Interviewer: The target is a barstar (barnase inhibitor) domain-containing protein from a Betaproteobacteria bacterium, possibly just one domain of it: MIITTASVESGISAEALAPRLREHRKSGVFRTVVVPPALETAVRDAGLAFIAVDAGAARTKSQFLGLLGRTLSFPSWFGRNWDALEDCLTDASWMPEPGLVIRVEGFHTYAQTDPDGFAILLDIFKTSAEYWRGEGKAFWVLFVGAPAADLELPVLIV

The starting binder is a nanobody, numbered sequentially along its chain: QVQLVESGGGLVQAGGSLRLSCAASGSSIKVRDAGWYRQAPGKERELVAAIKLDGRTDYADSVKGRFTISRDNAKNTVYLQMNSLKPEDTAVYYCNFDIRERVGDGRTDGYYWGKGTPVTVSS

A model of the two together, with the target as the first chain:
Amino acid sequence: MIITTASVESGISAEALAPRLREHRKSGVFRTVVVPPALETAVRDAGLAFIAVDAGAARTKSQFLGLLGRTLSFPSWFGRNWDALEDCLTDASWMPEPGLVIRVEGFHTYAQTDPDGFAILLDIFKTSAEYWRGEGKAFWVLFVGAPAADLELPVLIV
Amino acid sequence: QVQLVESGGGLVQAGGSLRLSCAASGSSIKVRDAGWYRQAPGKERELVAAIKLDGRTDYADSVKGRFTISRDNAKNTVYLQMNSLKPEDTAVYYCNFDIRERVGDGRTDGYYWGKGTPVTVSS
């Protein structure tokens, strides 16, 4: 038995992970403790778009929504409210074909500062994933880091 | 404000078919889960078919293989295709939508029921 601190979730190869990412019916909102090193290669191999969100400096709802709007390339009319976020995330003209992976890091500060808002954010991502599963497109959101007390998300498993 | 418009009911001979539809209209609404229920005279309202936002379906045992629920998310519309109808299917059919009217501060979700559409299957 060989155990290293760097490899608990990082032993997954792109060849093992890419087929999992193509299973659009099983896409959704997940957590990981660390980013699998093969993630970006696997996303590319699966034919999906990849977007990395670093939320470390976002402390407020407005900062977090502004960051998402810029990073996810929402239209300039994006109003930085929860209704607008759900509208943009379920917009066919925005959604990459055949799907995408969003990796979110550094969310702990916002989640602590505005736990009710963070719960709304998670519900919007989950609803968006349900919507795209029904439309046959992969919608993966991966929250990276130690779990918060109120973060009830499945761990991504191959 | 949300309005539900049901259509497609009526009188049909046993062995025939009907297609029910239920459309939700309103500003800035999202239909999530939906279903069709029915209530025959003297009986409790019962689930006939359900469809989740992600497309998964569930059916009452009495209608499996004969009825098909489907949805068109762009139109906020849910359908019930009823084939091989039997006199026992006679009931008032109600659509039920779980609708999100608002997201964000003051988040609003609600259950909405259609007014009901009568279906009569004669022998």
């Amino acid at each position: 038995m060989i155990i290293t601190t760097a490899s608990v979730e990082s032993g997954i190869s792109a060849e093992a992970l890419a087929p999992r990412l193509r299973e659009h019916r099983k896409s959704g909102v997940f957590r990981t403790v660390v980013v699998p090193p093969a993630l970006e290669t696997a996303v590319r191999d699966a034919g999906l778009a990849f977007i990395a969100v670093d939320a470390g400096a976002a402390r407020t709802k407005s900062q977090f929504l502004g960051l998402l709007g810029r990073t996810l390339s929402f239209p300039s009319w994006f109003g930085r409210n929860w209704d607008a976020l759900e509208d943009c995330l379920t917009d066919a003209s925005w959604m990459p074909e055949p799907g995408l992976v969003i990796r979110v890091e550094g969310f702990h500060t916002y989640a602590q500062t505005d736990p009710d808002g963070f719960a709304i954010l998670l519900d919007i991502f989950k609803t968006s994933a349900e919507y795209w599963r029904g439309e046959g497109k992969a919608f993966w959101v991966l929250f990276v880091g130690a779990p918060a007390a109120d973060l009830e998300l499945p761990v991504l498993i191959v | 404000q949300v309005q539900l418009v049901e259509s497609g009911g009526g009188l049909v001979q046993a062995g025939g078919s009907l297609r029910l539809s239920c459309a939700a209209s309103g500003s800035s609404i999202k239909v999530r889960d939906a279903g069709w229920y029915r209530q025959a005279p003297g009986k409790e309202r019962e689930l006939v078919a359900a469809i989740k936002l992600d497309g998964r379906t569930d059916y009452a045992d009495s209608v499996k293989g004969r009825f098909t629920i489907s949805r068109d998310n762009a139109k906020n519309t849910v359908y019930l295709q009823m084939n091989s109808l039997k006199p026992e299917d006679t009931a008032v059919y109600y659509c039920n939508f779980d609708i999100r009217e608002r997201v964000g501060d003051g988040r609003t979700d609600g259950y909405y029921w259609g007014k009901g559409t009568p279906v009569t299957v004669s022998s």

Designer: All structures and effects on binding here are computed predictions, not measurements.

Interviewer: The first round changes the binder's Arg56 to Glu in CDR2, and Asp105 to Leu and Arg107 to Thr in CDR3. Arg56 grazes the target's Arg25, while Asp105 and Arg107 form salt bridges with its Lys61 and Asp123. How would you categorise the predicted effect?

Designer: Strongly affinity-reducing, with no reliable binding pose. Removing two salt-bridging charges may be the cause, but the three edits can't be judged separately.

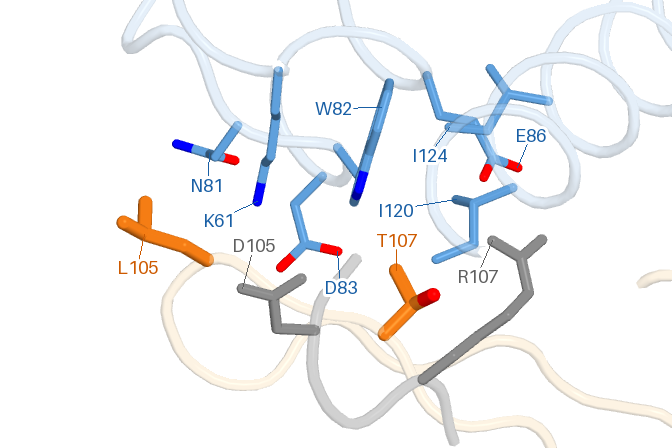
Arg107 to Thr and Asp105 to Leu are overlaid on the earlier pose near the target's Lys61, Trp82 and Glu86, with old side chains gray, new ones orange and target residues blue. Here and below, any dashes link polar atoms that lie close in one sampled model; the text follows the consensus of the predictions, so the two can differ.

Interviewer: Next is Arg32 to Pro in CDR1. The arginine hydrogen-bonds to the target's Thr127 and pairs with its Glu130. How does the variant stack up against the starting design?

Designer: Far behind in predicted binding, and its placement is uncertain. Proline can make neither side-chain interaction, and its ring may also distort the loop.

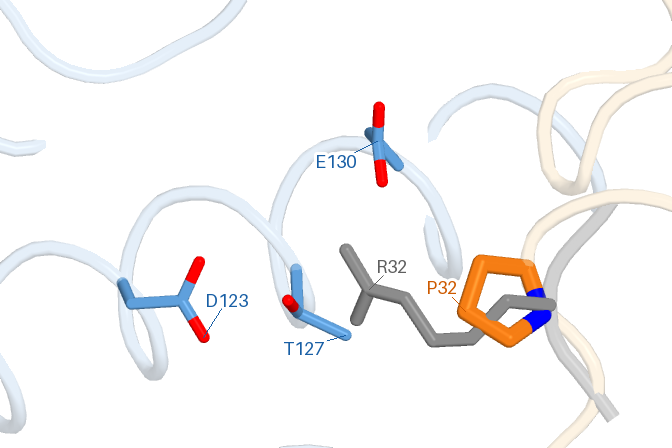
Arg32 to Pro is overlaid on the earlier pose beside the target's Asp123, Thr127 and Glu130.

Interviewer: In CDR2, Asp54 rests against the target's Glu130 and Arg133, forming a salt bridge with the latter. Does Asp54 to Val tighten or loosen the modelled complex?

Designer: It loosens it greatly, leaving no dependable pose. Valine probably suits this charged patch poorly, being branched, nonpolar and unable to pair with Arg133.

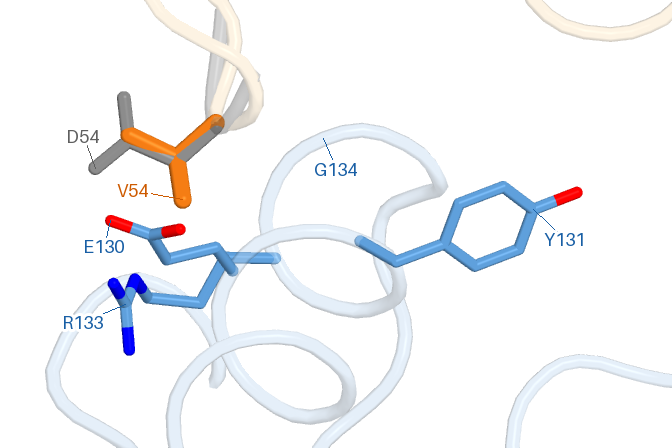
Asp54 to Val is overlaid on the earlier pose near the target's Glu130, Arg133 and Gly134.

Interviewer: Asp105 to Glu lengthens the CDR3 side chain that pairs with the target's Lys61. Is this variant predicted to bind more tightly?

Designer: No, predicted binding is essentially unchanged, so the starting design stays. Glu105 finds no steady contact, and the binder's Arg100 loses its hydrogen bond to the target's Thr127. Apparently neither interaction is essential here.

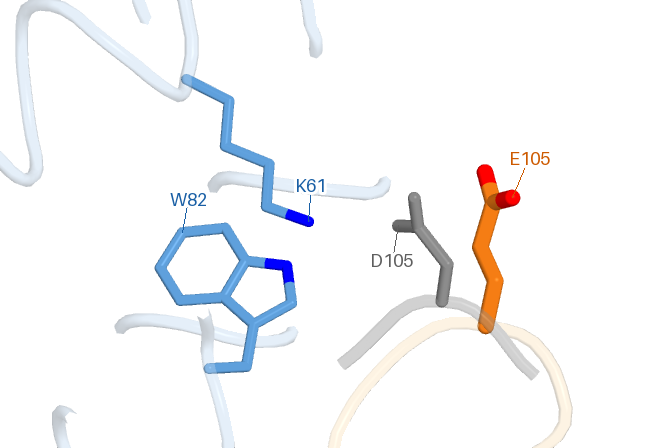
Asp105 to Glu is shown with the target's Lys61 and Trp82.

Interviewer: Lys30, in CDR1, has a salt bridge to the target's Asp87 and a hydrogen bond to its Thr90. Which category does Lys30 to Tyr fall into?

Designer: Sharply affinity-reducing in the prediction, with no settled pose. A bulky, neutral ring is probably a poor substitute for a flexible cation beside Asp87.

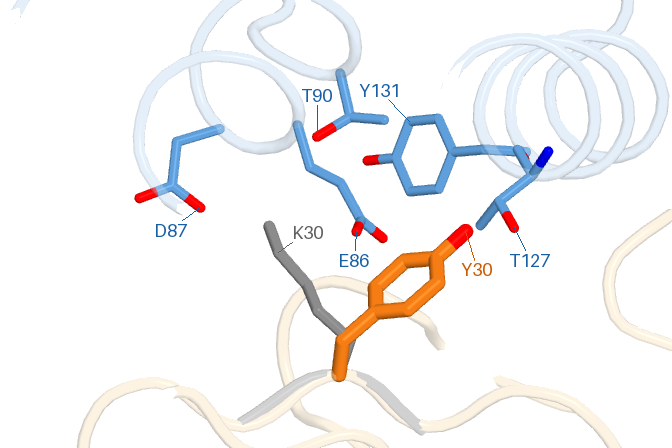
Lys30 to Tyr is overlaid on the earlier pose near the target's Glu86, Asp87 and Thr90.

Interviewer: Now Lys30 to Arg comes with Arg100 to Tyr and Gly104 to Asp, both in CDR3. Arg100 pairs with the target's Glu86 and Asp123 and bonds to Thr127, while Gly104 brushes its Trp82, Asp83 and Ile120. Where does this variant stand?

Designer: Far behind the starting design in predicted binding, without a credible pose. Losing Arg100's charge between two acids is a plausible cause, though no edit is isolated.

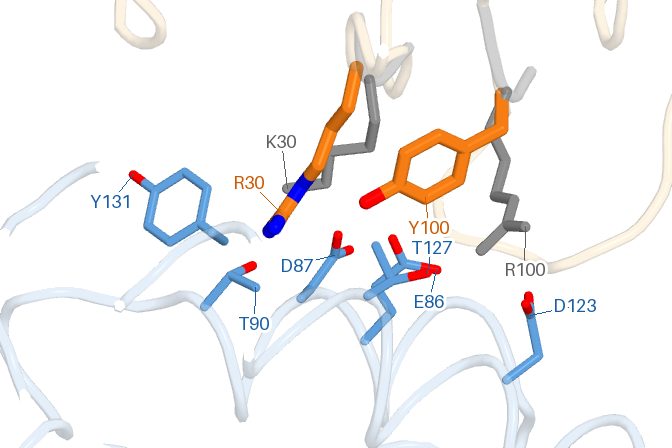
Arg100 to Tyr and Lys30 to Arg are overlaid on the earlier pose near the target's Glu86, Asp87 and Asp123.

Interviewer: Does Arg107 to Phe, replacing the partner of the target's Asp123, tighten or loosen the modelled complex?

Designer: It loosens it. The ring lies against the target's Ile120 and Ile124, but the salt bridge goes, as does the bond from the binder's Lys30 to Thr90. Nonpolar packing seems not to repay the lost charge.

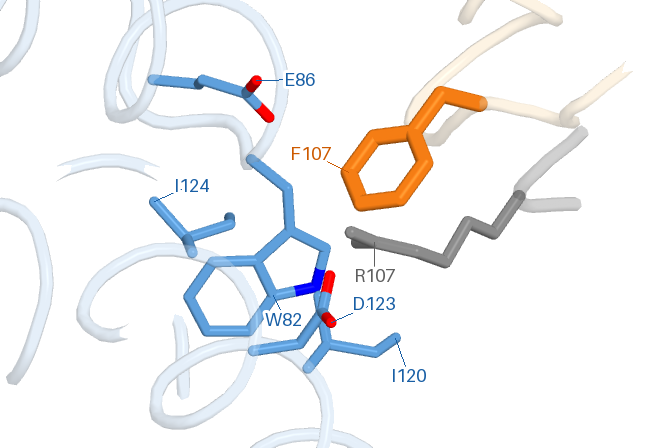
Arg107 to Phe is shown with the target's Ile120, Asp123 and Ile124.

Interviewer: Leu53, in CDR2, nestles against the target's Glu130 and Tyr131. Does Leu53 to Gly bind more tightly?

Designer: No, predicted binding is much weaker, and no clear pose emerges. Glycine leaves nothing to cover that helix surface and may make the loop floppier.

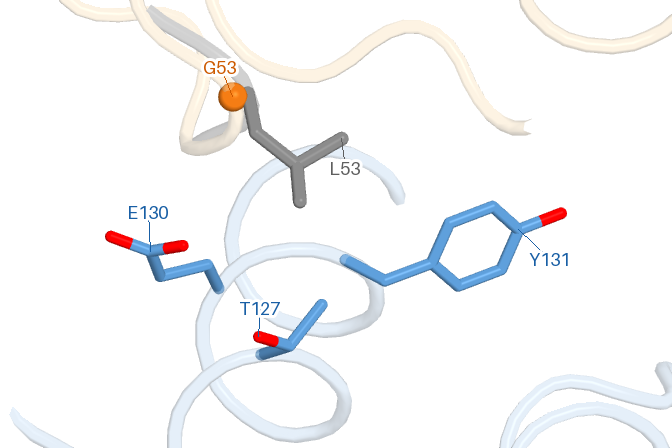
Leu53 to Gly is overlaid on the earlier pose beside the target's Thr127, Glu130 and Tyr131.

Interviewer: And how would you classify Leu53 to Thr, at that same contact?

Designer: As strongly affinity-reducing, again without a reliable predicted pose. Threonine is shorter and more polar, so both substitutions suggest that the site needs leucine's nonpolar reach.

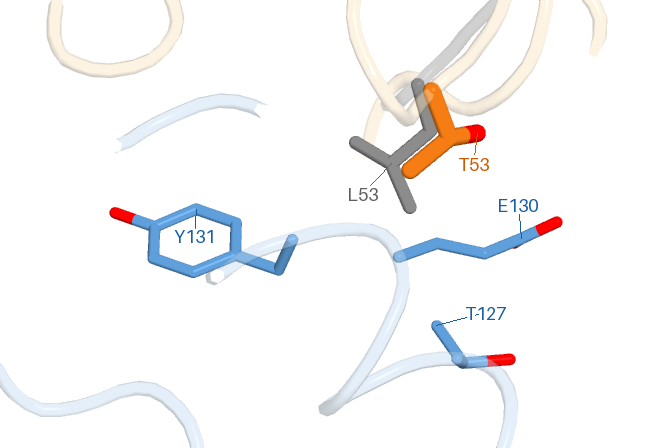
Leu53 to Thr is overlaid on the earlier pose beside the target's Thr127, Glu130 and Tyr131.

Interviewer: In CDR3, Val103 touches the target's Trp82, Asp83 and Ile124, and its backbone hydrogen-bonds to Asp83. How does Val103 to Asp compare?

Designer: It comes out ahead in predicted binding and becomes the best design so far. Asp103 keeps the backbone bond but puts a like charge near Asp83, which hardly explains a gain. Elsewhere, the binder's Gly104 gains a backbone bond to Asp83 and its Arg107 packs against Ile124, while Lys30 and Arg100 lose their bonds to Thr90 and Thr127. The benefit may come from the loop settling differently.

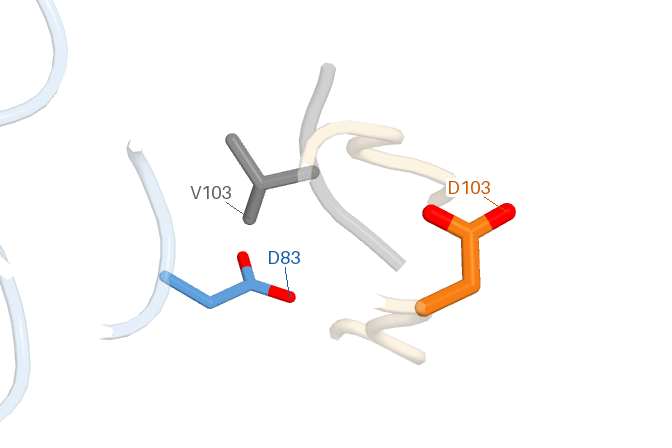
Val103 to Asp is shown beside the target's Asp83, with the old binder overlaid on the new pose.

Interviewer: Gly55, in CDR2, only skims the target's Gly134. Does Gly55 to Arg tighten or loosen things?

Designer: Neither; the modelled complex is about as tight, so the edit isn't kept. Arg55 packs against Gly134, bonds to its backbone and pairs with the target's Glu135. The binder's Arg32 and Arg100 also gain salt bridges, but its Asp54 and Gly104 lose backbone bonds and Asp105 leaves the target's Trp82. Gains and losses seem to cancel.

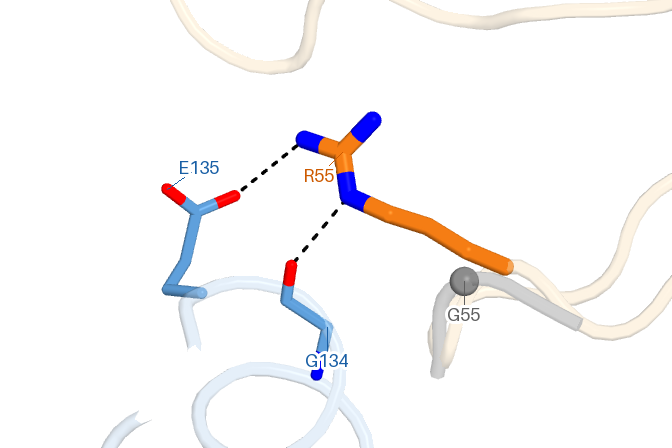
Gly55 to Arg is shown with the target's Gly134 and Glu135.

Interviewer: The next round combines Asp54 to Gly with Asp98 to Leu and Gly106 to Gln in CDR3. Asp54 now contacts the target's Glu130, Arg133 and Gly134, Asp98 has no steady partner, and Gly106 grazes the target's Asp83. Is binding tighter than in the best design so far?

Designer: No, it is predicted to be weaker. Gly54 makes backbone bonds to Glu130 and Gly134 but cannot pair with Arg133, and neither Leu98 nor Gln106 holds a contact. The binder's Lys30 regains Thr90, while its Asp33 comes close to the like-charged Glu130. The missing salt bridge would fit the valine result, though the other edits may contribute.

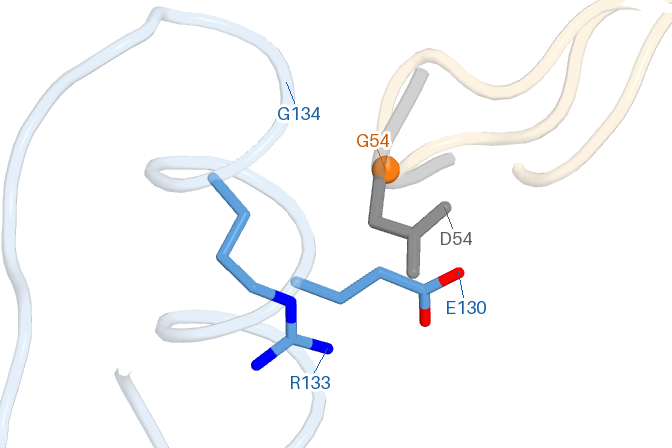
Asp54 to Gly is shown with the target's Glu130, Arg133 and Gly134.

Interviewer: Arg102, in CDR3, pairs with the target's Asp83 and Asp87, and also packs against Asp83 and bonds to its backbone. What category is Arg102 to Tyr?

Designer: Heavily affinity-reducing in the prediction, and the binder docks differently. Tyr102 lies against the target's Trp77, Ala84 and Asp87, hydrogen-bonding to the last. A cation spanning both aspartates probably anchors the earlier pose.

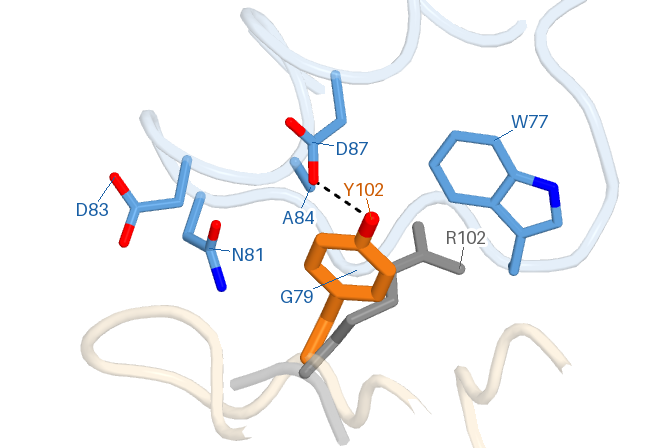
Arg102 to Tyr is shown near the target's Trp77, Asp83, Ala84 and Asp87, with the old binder overlaid on the new pose.

Interviewer: Ser28, in CDR1, has no steady contact with the target. How does Ser28 to Asn measure up against the best design so far?

Designer: It is ahead in predicted binding, so Asn28 is carried forward alongside Asp103. It hydrogen-bonds to the target's Asp83, probably because the longer amide reaches where serine cannot.

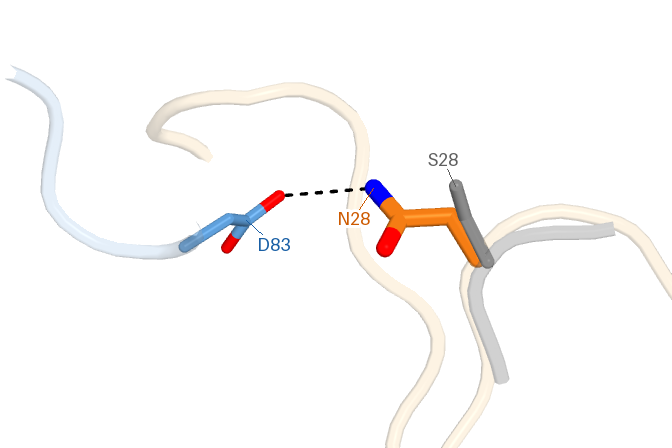
Ser28 to Asn is shown with the target's Asp83.

Interviewer: The binder's Asp103 now only brushes the target's Asp83. Does Asp103 to Ser tighten or loosen the modelled complex?

Designer: Neither, and Asp103 stays. Serine makes the same glancing contact, which suggests the earlier gain owed more to replacing valine with a small polar residue than to adding a negative charge.

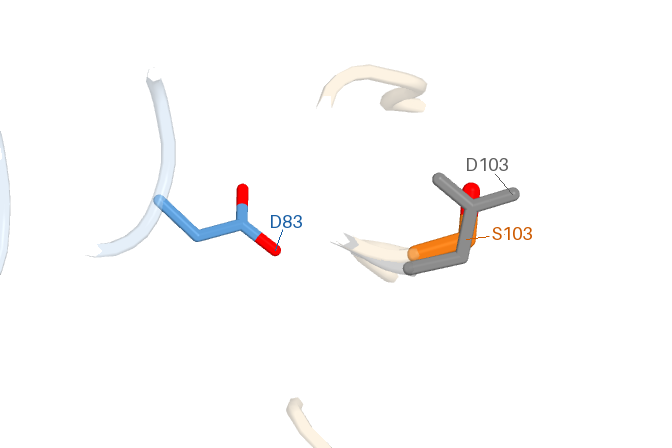
Asp103 to Ser is shown with the target's Asp83.

Interviewer: Take Asn28 to Leu, Leu53 to Phe and Asp54 to Asn together. On the target, Asn28 bonds to Asp83, Leu53 covers Glu130 and Tyr131, and Asp54 contacts Glu130, Arg133 and Gly134. Does this variant bind more tightly?

Designer: No, predicted binding is far weaker, with no trustworthy pose. Leucine cannot make the hydrogen bond, asparagine lacks the charge for Arg133, and phenylalanine may crowd its site. Any of these could be responsible.

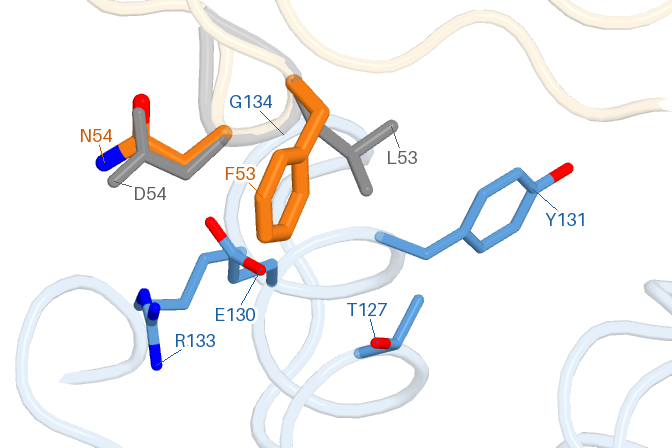
Asp54 to Asn and Leu53 to Phe are overlaid on the earlier pose near the target's Glu130, Tyr131 and Arg133.

Interviewer: In CDR3, we have Gly104 to Asp, Gly106 to Ser and Tyr111 to His. Gly104 bonds through its backbone to the target's Asp83, Gly106 grazes that residue, and Tyr111 has no steady contact. How would you categorise the set?

Designer: Affinity-enhancing in the prediction, and all three are kept. Asp104 pairs with the target's Lys61, packs against Asn81 and Trp82, and bonds to the backbone of Trp82 and Asp83, despite the latter's like charge. Ser106 and His111 hold no contacts. The binder's Arg107 gains packing against Ile120, while its Asp105 loses its packing and backbone bond with Trp82. Asp104 looks the likeliest contributor, but it isn't isolated, and it also appeared in the unfavorable set with Arg30 and Tyr100.

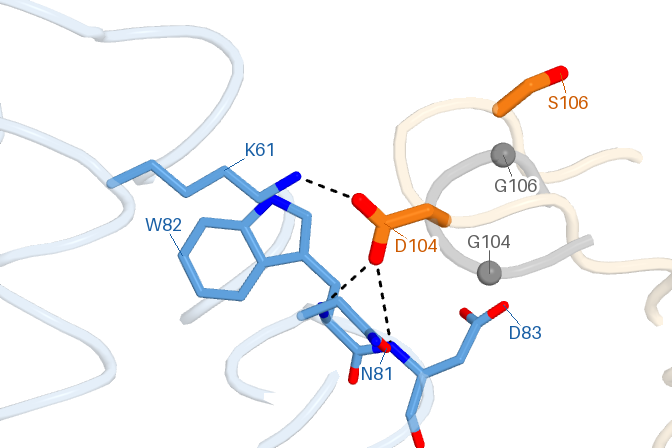
Gly104 to Asp and Gly106 to Ser are shown with the target's Lys61, Asn81, Trp82 and Asp83.

Interviewer: Which design is best overall?

Designer: That one, carrying Ser28 to Asn, Val103 to Asp, Gly104 to Asp, Gly106 to Ser and Tyr111 to His. Its modelled interface is confident, and its predicted binding is far better than the starting design's: QVQLVESGGGLVQAGGSLRLSCAASGSNIKVRDAGWYRQAPGKERELVAAIKLDGRTDYADSVKGRFTISRDNAKNTVYLQMNSLKPEDTAVYYCNFDIRERDDDSRTDGHYWGKGTPVTVSS

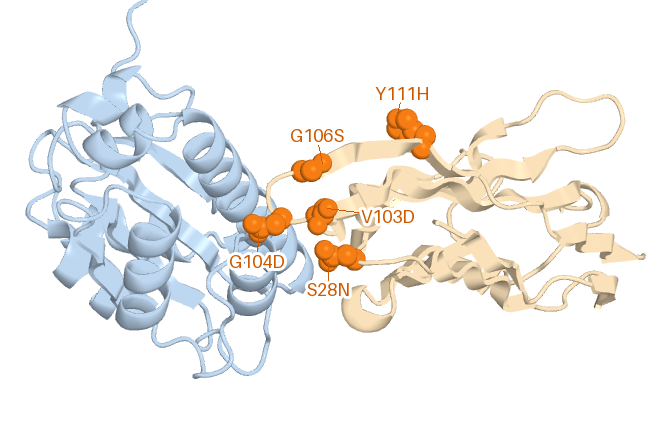
The whole final complex shows the target in pale blue and the binder in pale orange, with side chains that differ from the start as orange spheres.

Interviewer: So what does this target want from a binder?

Designer: The predictions favor positive side chains facing its acidic helices: Lys30 for the target's Asp87, Arg32 for Glu130, Arg100 for Asp123, Arg102 for Asp83, Glu86 and Asp87, and Arg107 for Asp83, Glu86 and Asp123. They also favor Leu53 against the target's Tyr131, Asp54 opposite its Arg133, and Asn28 bonding to its Asp83. In CDR3, a small polar residue suits position 103, and the best design sets Asp104 and Asp105 beside the target's Lys61.

The changes to avoid, by these predictions, are trading the binder's cations for aromatic rings or proline, shrinking Leu53, and removing Asp54's charge. Extra contacts alone, like those of Arg55, need not improve predicted binding when others are lost in exchange.